# Designing a minibinder for a DUF2262 domain-containing protein

The target was a DUF2262 domain-containing protein from Planctomycetia.

Target sequence: MGGSKVNTKFDGIHWDEHFQTFVADRNFNGQTVGFTFDTNQIRSDELLASLTPTANRIWMTHNSWFKKFRDFVAADRLSQFRTLLSQEDPPQTITAKQIRDSLICPYMITIRPLDDSDTVRIDFNGGGHDWGGSDTRLSDYHVEASATIEDGFDDATIYTY

Starting minibinder: MRVRARSAALFNGLVVLRIDIEEGDEVITVILEVPPEEAKRPPPEILERAERGEVPVVIKEKR

Modelled complex:
Amino acid sequence: MGGSKVNTKFDGIHWDEHFQTFVADRNFNGQTVGFTFDTNQIRSDELLASLTPTANRIWMTHNSWFKKFRDFVAADRLSQFRTLLSQEDPPQTITAKQIRDSLICPYMITIRPLDDSDTVRIDFNGGGHDWGGSDTRLSDYHVEASATIEDGFDDATIYTY
Amino acid sequence: MRVRARSAALFNGLVVLRIDIEEGDEVITVILEVPPEEAKRPPPEILERAERGEVPVVIKEKR
């Protein structure tokens, strides 16, 4: 189904009926980066249009954003990663550089409104089986980092068992 | 209770599901890596099947 009727600045958006979100894919060095536009499960071109300028800004400068993502996650979550890896059998460790080198790009970017605000939030999700190279130390972990265009990343979370 | 999900393709051919379970003021986030066929099921059904060990998934939860 082709017919996007919304904003020409970010091509390829369609409604995913199964998940009730607007989505679009991008390709980064052979890897898929999935954009999700959170309109609170409402299929509304007006709500979508409020989010697409942000997505366009991120994609137009994606190398800078991806670097910000990996730098922030590595700096902000290093201590937690080291604690988690020290609990593995056998215990392991990691450096910030190794985290940055493994987190090349997110697999998903979500653009969402912030409640009761004109602010648009951006969530980057990465990790799991998409950690770069063959480094298996991190394959059980997923990360999420949240940002605004104005302030950059200000929060990160590690998802684990 | 409200269950919302987002998905993305992983390089290895699996689909990651980020599922938010909203109950009152609390949100529990579960991340699953599932085969594409499993991702076509309704998210509440996927969660139930994962809890019963009926799907070959990696389950990650926010604490």

All structures and effects described here are computed predictions, plausible but untested by experiment.

## Round 1: Ser7→Gly, Pro56→Arg, Val58→Phe

Together, these binder changes were expected to enhance affinity over the starting design. Pro56 had made no steady contact, whereas Arg56 formed a salt bridge with target Asp140, hydrogen-bonded to the Ser139 backbone and lay against Tyr161. Val58 had only grazed target Tyr161; the broader Phe58 covered Asp140, His142, Tyr159, Thr160 and Tyr161.

As the binder shifted, Gly7 gave up serine's contact with target Phe19, and binder Arg6 replaced Arg4 in pairing with target Asp38. Fuller coverage of the aromatic patch plausibly drove the gain, although no change was tested alone. All three were kept, and this design became the reference, the basis for further changes and comparisons.

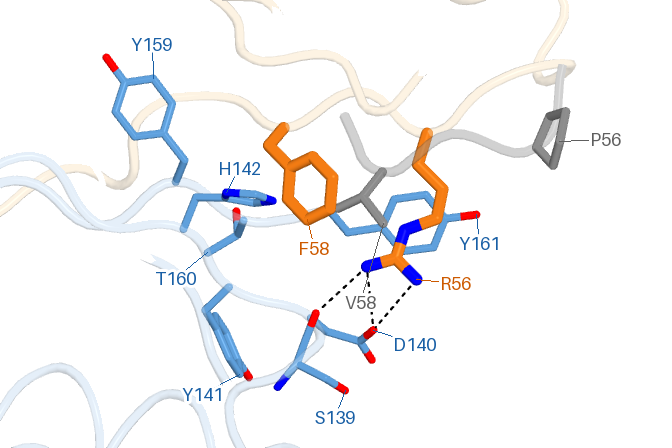
Val58→Phe and Pro56→Arg near target Asp140, Tyr159 and Tyr161, with the old binder overlaid on the new pose, old side chains gray, new ones orange and target residues blue. Throughout, dashed lines are the polar contacts of just the one model drawn; the description keeps to bonds found in a majority of the models.

## Round 2: Ala9→Phe, Arg56→Gly

This pair was expected to reduce affinity greatly and was discarded. The variant could not be placed reliably on the target. Ala9, in the binder's first strand, had sat against target Tyr107 and Met108, where a phenyl ring may not fit. Gly56 also lacked the side chain that had reached target Asp140.

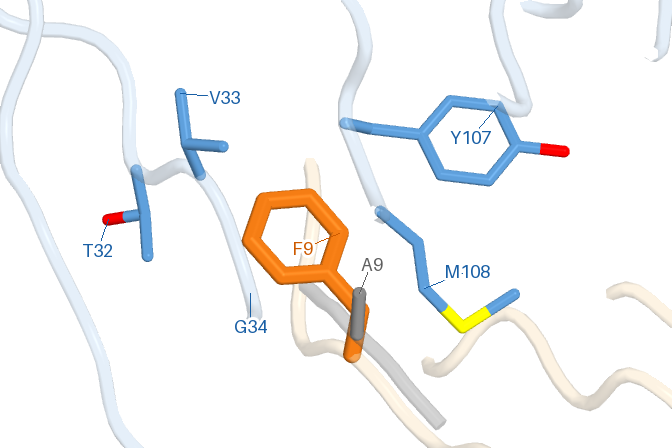
Ala9→Phe beside target Gly34, Tyr107 and Met108.

## Round 3: Arg6→Lys, Leu17→Met, Arg63→Tyr

The expected effect was reduced affinity, so the reference stood. Lys6 preserved the salt bridge to target Asp38, and Met17 still touched target Phe19. At the binder's C-terminus, Tyr63 lost arginine's salt bridges to target Asp76 and Asp155, while binder Lys62 lost its backbone hydrogen bond to target Gln80. Any of the changes could have contributed.

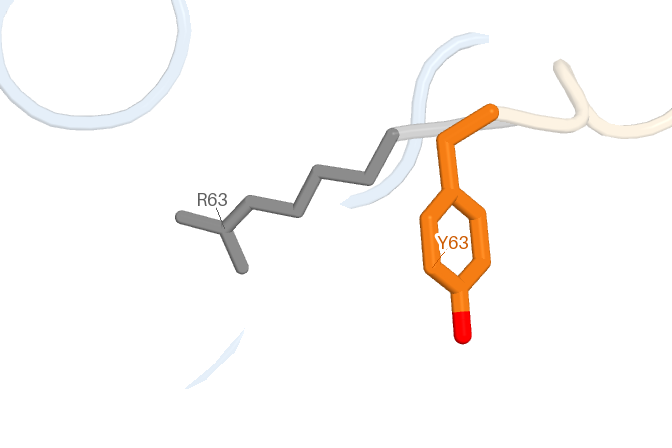
Arg63→Tyr, with the old binder overlaid on the new pose and no target residue near enough to draw.

## Round 4: Val57→Ser, Arg63→Gln

Affinity was expected to stay about the same, and neither change was kept. Ser57, like valine, only brushed target Thr160 and Tyr161. Gln63 gave up the terminal salt bridges but also removed a positive charge near target Arg77. Those salt bridges thus seemed dispensable, and their loss alone was unlikely to explain round 3.

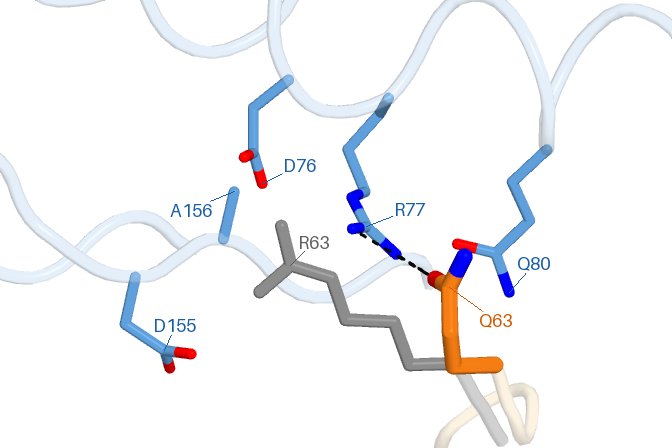
Arg63→Gln near target Asp76, Arg77, Gln80 and Asp155.

## Round 5: Lys40→Glu, Phe58→Val

A large reduction in affinity was expected, and the pair was dropped. No dependable binding arrangement emerged. Val58 removed the ring spanning target His142, Tyr159 and Tyr161, the likelier cause, since Lys40 in the binder's helix had hardly reached target His18. The charge reversal could still have mattered.

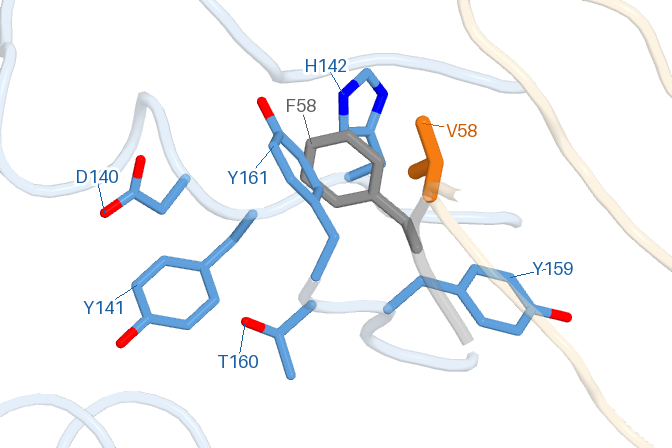
Phe58→Val facing target His142, Tyr159 and Tyr161.

## Round 6: Ala9→Arg, Arg56→Glu, Phe58→Val

These changes were expected to reduce affinity sharply and were rejected. With the binding arrangement uncertain, only the old contacts offered clues. Arg9 put a long, charged side chain where a methyl group had met target Tyr107 and Met108. Glu56 risked repulsion from target Asp140, and Val58 again removed the aromatic ring.

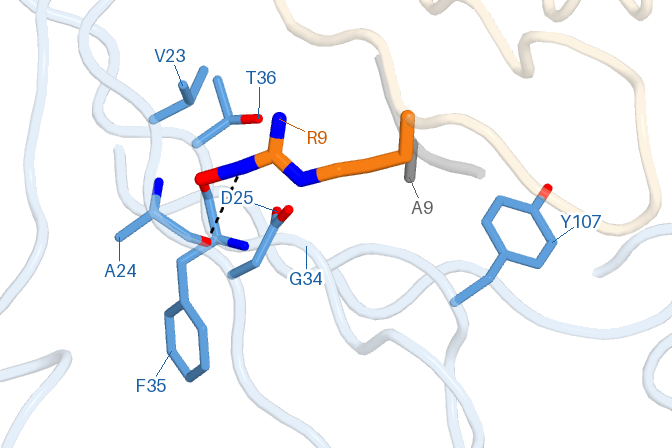
Ala9→Arg near target Val23, Asp25 and Tyr107.

## Round 7: Phe58→Tyr, Glu61→Met

Little change in affinity was expected, leaving the reference in place. Tyr58 still covered target His142, Tyr159, Thr160 and Tyr161, though not Asp140, suggesting that either ring suited this patch. Met61 lost glutamate's hydrogen bond to target Thr160 but kept the backbone bond to Ile158 and the packing against Leu84, Ile158 and Thr160. The acidic group appeared unnecessary.

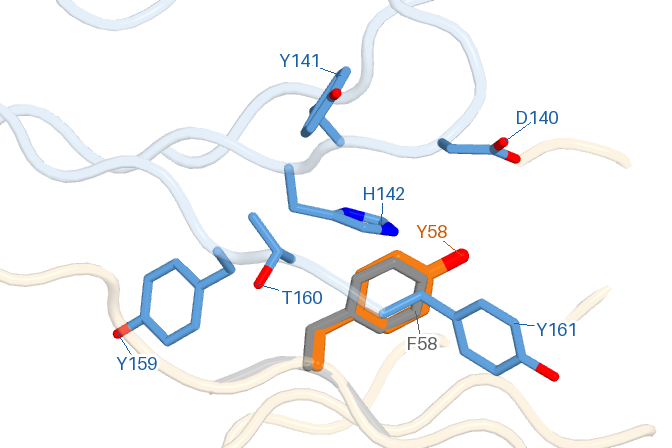
Phe58→Tyr against target His142, Tyr159 and Tyr161.

## Round 8: Ala5→Glu, Ala39→Ile, Arg56→Gln

The combination was expected to reduce affinity severely and was set aside. Its position on the target was unresolved. Glu5 introduced charge where alanine had touched target Phe19, and neutral Gln56 could not form a salt bridge with target Asp140. Ala39 had bonded to target His18 through its backbone, which a bulky isoleucine might have displaced.

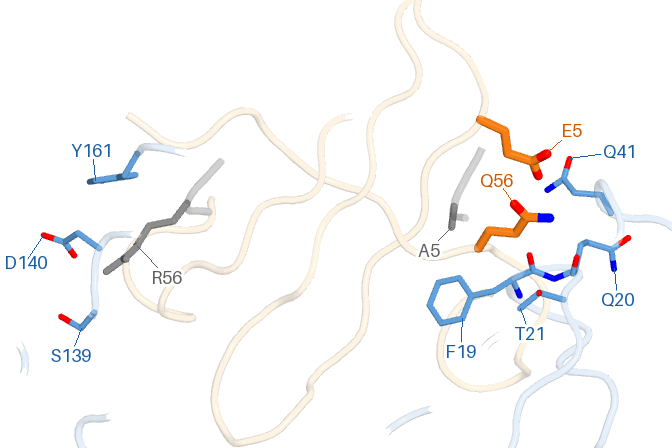
Arg56→Gln and Ala5→Glu near target Asp140 and Phe19, with the variant overlaid on the reference pose.

## Round 9: Gly7→Leu, Ile31→Val

This variant, expected to reduce affinity, was not retained. Leu7 reached target Phe19 and Thr36, more than glycine had managed, and the shorter Val31 still met target His142 and Tyr159. However, binder Arg18 lost its hydrogen bond to target Thr110 and its salt bridge to Asp123. Added bulk or looser packing may have disturbed the fit.

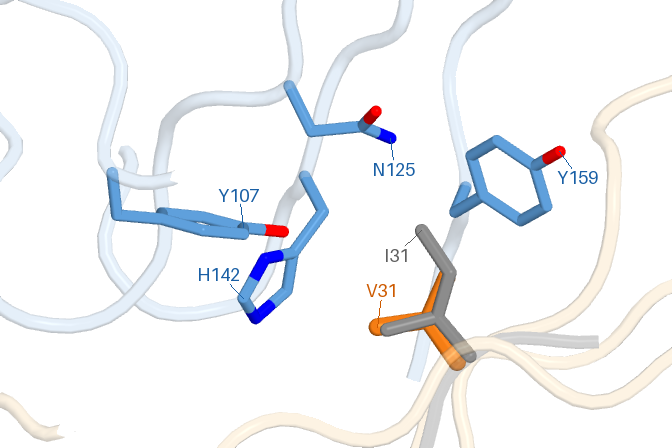
Ile31→Val near target Tyr107, His142 and Tyr159.

## Round 10: Ala8→Leu, Val16→Glu, Lys40→Ile

Affinity was expected to fall steeply, and the reference was unchanged. No convincing complex was modelled. Val16, on the binder's second strand, had rested against target Tyr107 and His142, where glutamate risked burying a charge. Leu8 might have crowded the contact with target Phe19, while Ile40 replaced a lysine only marginally touching target His18.

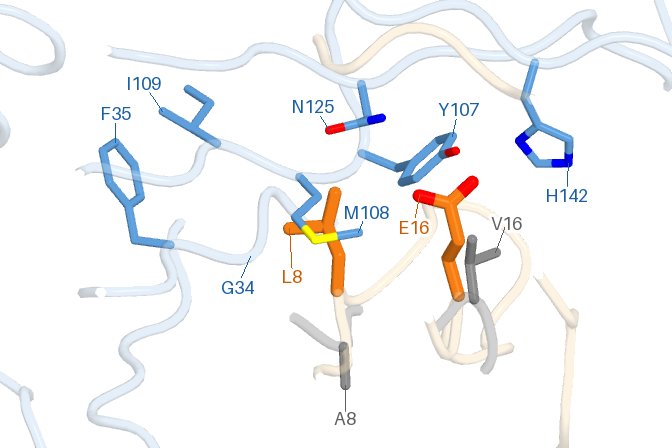
Ala8→Leu and Val16→Glu near target Tyr107, Met108 and His142, with the variant overlaid on the reference pose.

## Round 11: Ala5→Val, Lys62→Val

The two valines were expected to enhance affinity, and this design became the reference. Val5 offered target Phe19 more nonpolar surface than alanine had, and Val62 kept lysine's backbone hydrogen bond to target Gln80. Elsewhere, binder Ala8 gained a backbone hydrogen bond to target Thr36, Val15 reached target Phe19, and Asn12 met target His129, although Arg18 left target Met108. Valine favors strands and may have steadied the first one, but the changes were not separated.

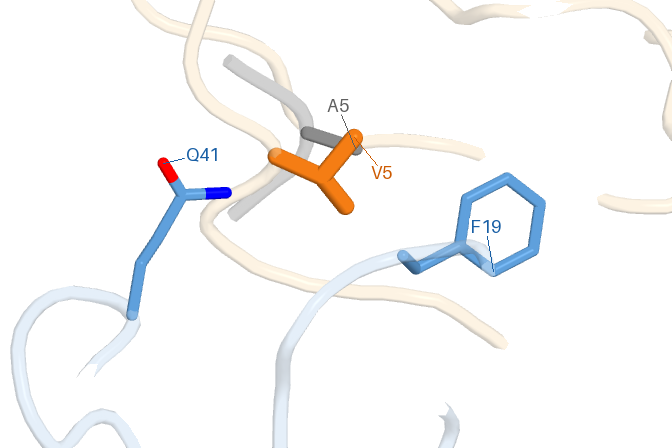
Ala5→Val beside target Phe19 and Gln41.

## Round 12: Ile31→Asn, Lys40→Ser

Greatly reduced affinity was expected of this pair, which was abandoned. Ser40 preserved a backbone hydrogen bond to target His18. Asn31, on the third strand, exchanged isoleucine's packing on target His142 for hydrogen bonds to His142 and Tyr107, while still touching Tyr159. Such bonds may repay little of the cost of stripping water from an amide. Together with round 9, this hinted that the site preferred isoleucine's nonpolar bulk.

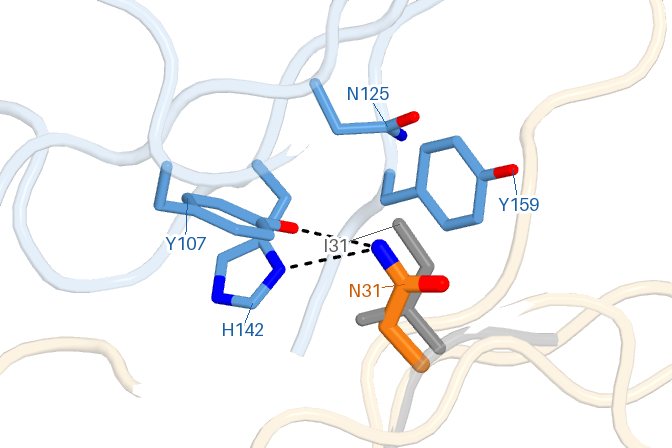
Ile31→Asn among target Tyr107, Asn125, His142 and Tyr159.

## Round 13: Ala8→Val, Ile59→Pro

These changes were expected to leave affinity essentially unaltered and were not adopted. Val8 retained alanine's contact with target Phe19 and its backbone bond to Thr36. Pro59, in the fourth strand, kept the backbone hydrogen bond to target Thr160. Proline lacks an amide hydrogen, so that bond presumably used its carbonyl.

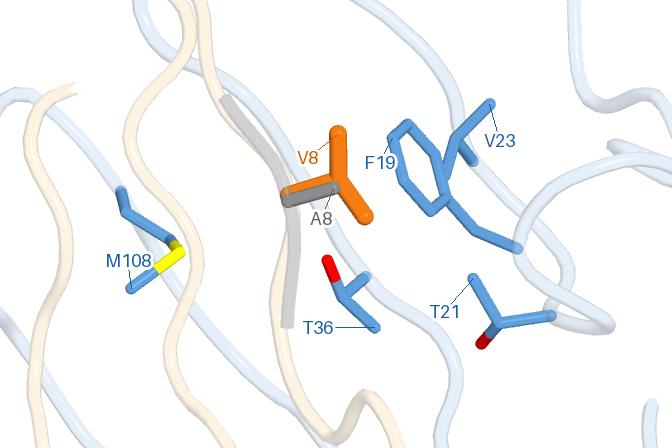
Ala8→Val near target Phe19, Val23 and Thr36.

## Round 14: Phe11→Leu, Val57→Ala

No appreciable change in affinity was expected, so the reference remained. Phe11 had touched target Tyr107, Gly127, Gly128, His129 and Trp131, whereas Leu11 met only Tyr107. The wider contact with that loop apparently contributed little. Ala57 stayed at the fringe of target Thr160 and Tyr161, as serine had.

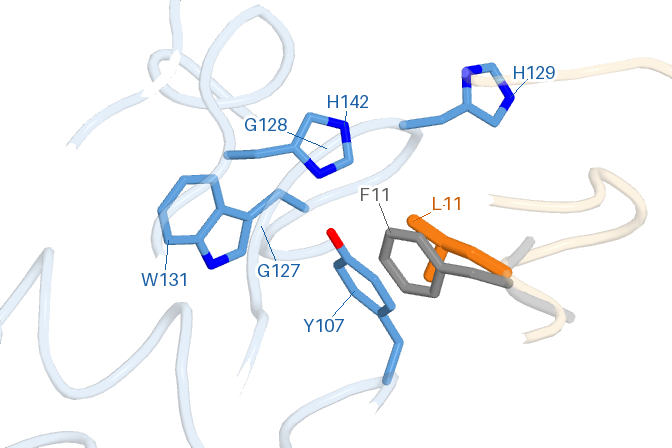
Phe11→Leu near target Tyr107, His129 and Trp131.

## Round 15: Ala8→Val, Leu10→Lys, Val57→Ala

Expected affinity was level with the reference, and the changes were not carried forward. Val8 kept alanine's contacts and also reached target Val23. Leu10 had skimmed target Thr32, and Lys10 approached Thr32 and Asp25 without forming a salt bridge. Ala57 again made little contact, so positions 10 and 57 both looked peripheral.

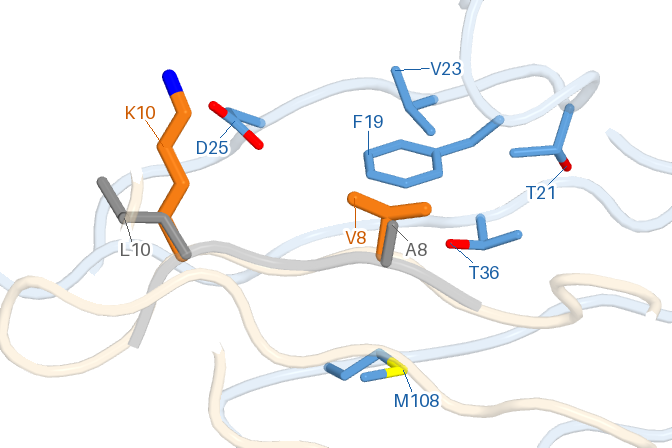
Ala8→Val and Leu10→Lys near target Phe19, Val23 and Asp25.

## Round 16: Phe58→Val, Glu61→Val

Here a major reduction in affinity was expected, and both changes were discarded. Val58 lost target Asp140 and offered the neighboring aromatic residues less surface. Val61 lost all steady contact, including the backbone bond to target Ile158 and the packing on Leu84. Methionine had preserved these, suggesting that position 61 benefited from a long side chain, though Val58 could also have loosened this segment.

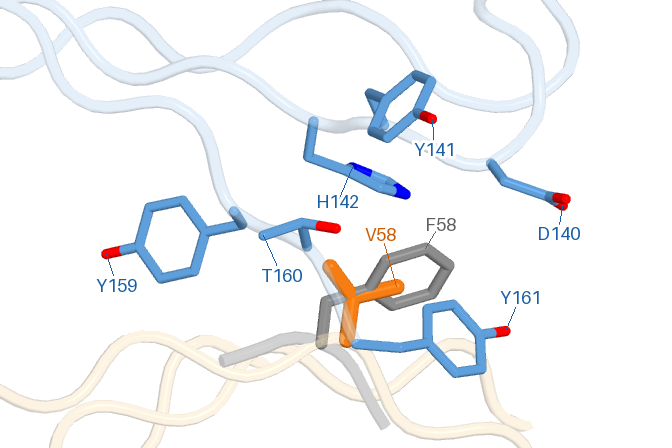
Phe58→Val near target Asp140, His142, Tyr159 and Tyr161.

## Round 17: Ala8→Gly, Arg56→Gln, Phe58→Glu

The trio was expected to reduce affinity drastically and went no further. The model gave no trustworthy placement. Gly8 removed the methyl group touching target Phe19 and may have made the strand more flexible. Gln56 forfeited the salt bridge to target Asp140, while Glu58 replaced the ring with a negative charge near that same aspartate.

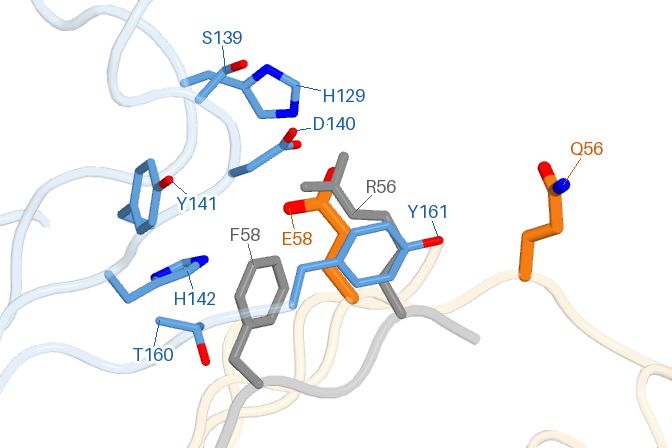
Phe58→Glu and Arg56→Gln near target Asp140, His142 and Tyr161, with the variant overlaid on the reference pose.

## Round 18: Val3→Leu, Val5→Leu, Glu33→Asn

A pronounced reduction in affinity was expected, and the reference was kept. Position 3 made no steady contact with either side chain. Leu5 still met target Phe19, but binder Val15 no longer did. Glu33 had packed against and hydrogen-bonded to target His142, which the shorter Asn33 scarcely reached. Losing that bond or crowding Phe19 might explain the result.

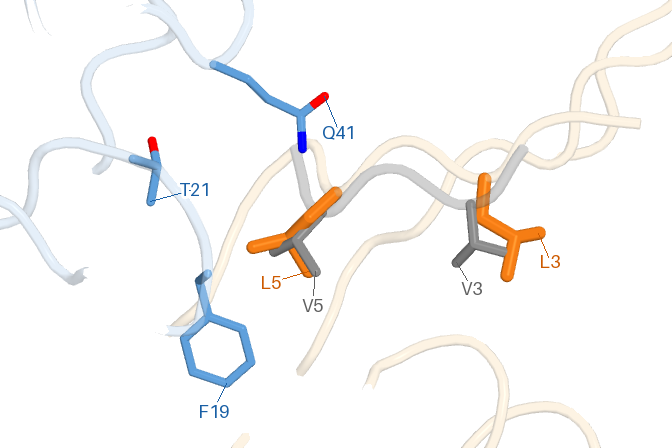
Val5→Leu and Val3→Leu, with target Phe19, Thr21 and Gln41.

## Round 19: Ala9→Ser, Phe58→Val

The pair was expected to reduce affinity substantially and was not kept. Ser9 traded alanine's packing on target Tyr107 for hydrogen bonds to the Gly34 and Tyr107 backbones, while still touching Met108. Val58 again lost target Asp140. Every return to valine at position 58 had accompanied a large predicted loss, implicating the missing ring, although a cost from serine could not be excluded.

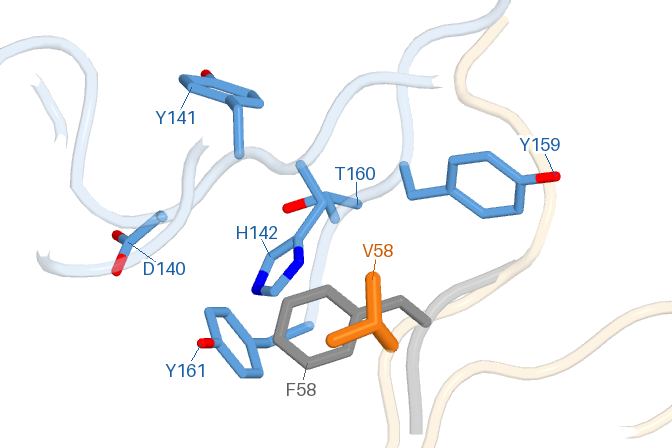
Phe58→Val opposite target His142, Tyr159 and Tyr161.

## The resulting design

The best design came from round 11 and carried Ala5→Val, Ser7→Gly, Pro56→Arg, Val58→Phe and Lys62→Val. Its interface was modelled with confidence, and these changes were expected to enhance affinity greatly over the start.

Final sequence: MRVRVRGAALFNGLVVLRIDIEEGDEVITVILEVPPEEAKRPPPEILERAERGEVRVFIKEVR

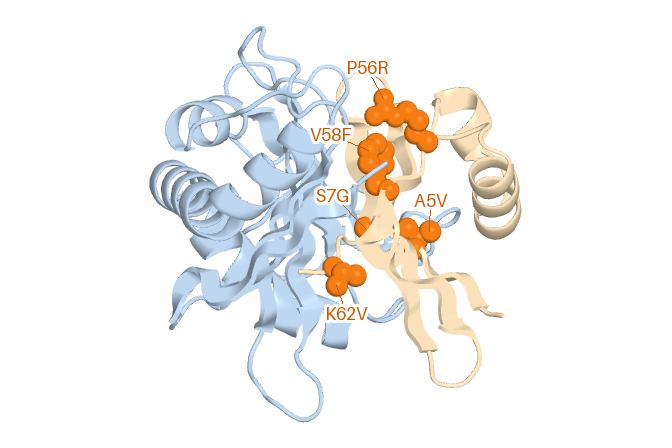
The final complex, with the target pale blue, the binder pale orange and side chains differing from the start as orange spheres.

## What this target wants from a binder

The predictions most consistently favored an aromatic ring, phenylalanine or tyrosine, at binder position 58, against target His142, Tyr159 and Tyr161. They also favored Arg56 paired with target Asp140, Ile31 and Glu33 against target His142, and a long side chain at 61 reaching target Leu84. Backbone bonds to target Ile158 and Thr160 supported this edge, while binder Arg18, never varied, paired with target Asp123 and Glu144.

Around target Phe19, Tyr107 and Met108, the predictions favored compact nonpolar binder residues: valine at 5 and 16, alanine or valine at 8, and alanine at 9. Binder positions 10, 11, 57, 59 and 63 appeared more tolerant.

The predictions argued against losing the ring at 58 or the positive charge at 56, crowding the first strand, and putting polar or charged groups into nonpolar contacts. Because changes always came in combination, each preference remained an inference.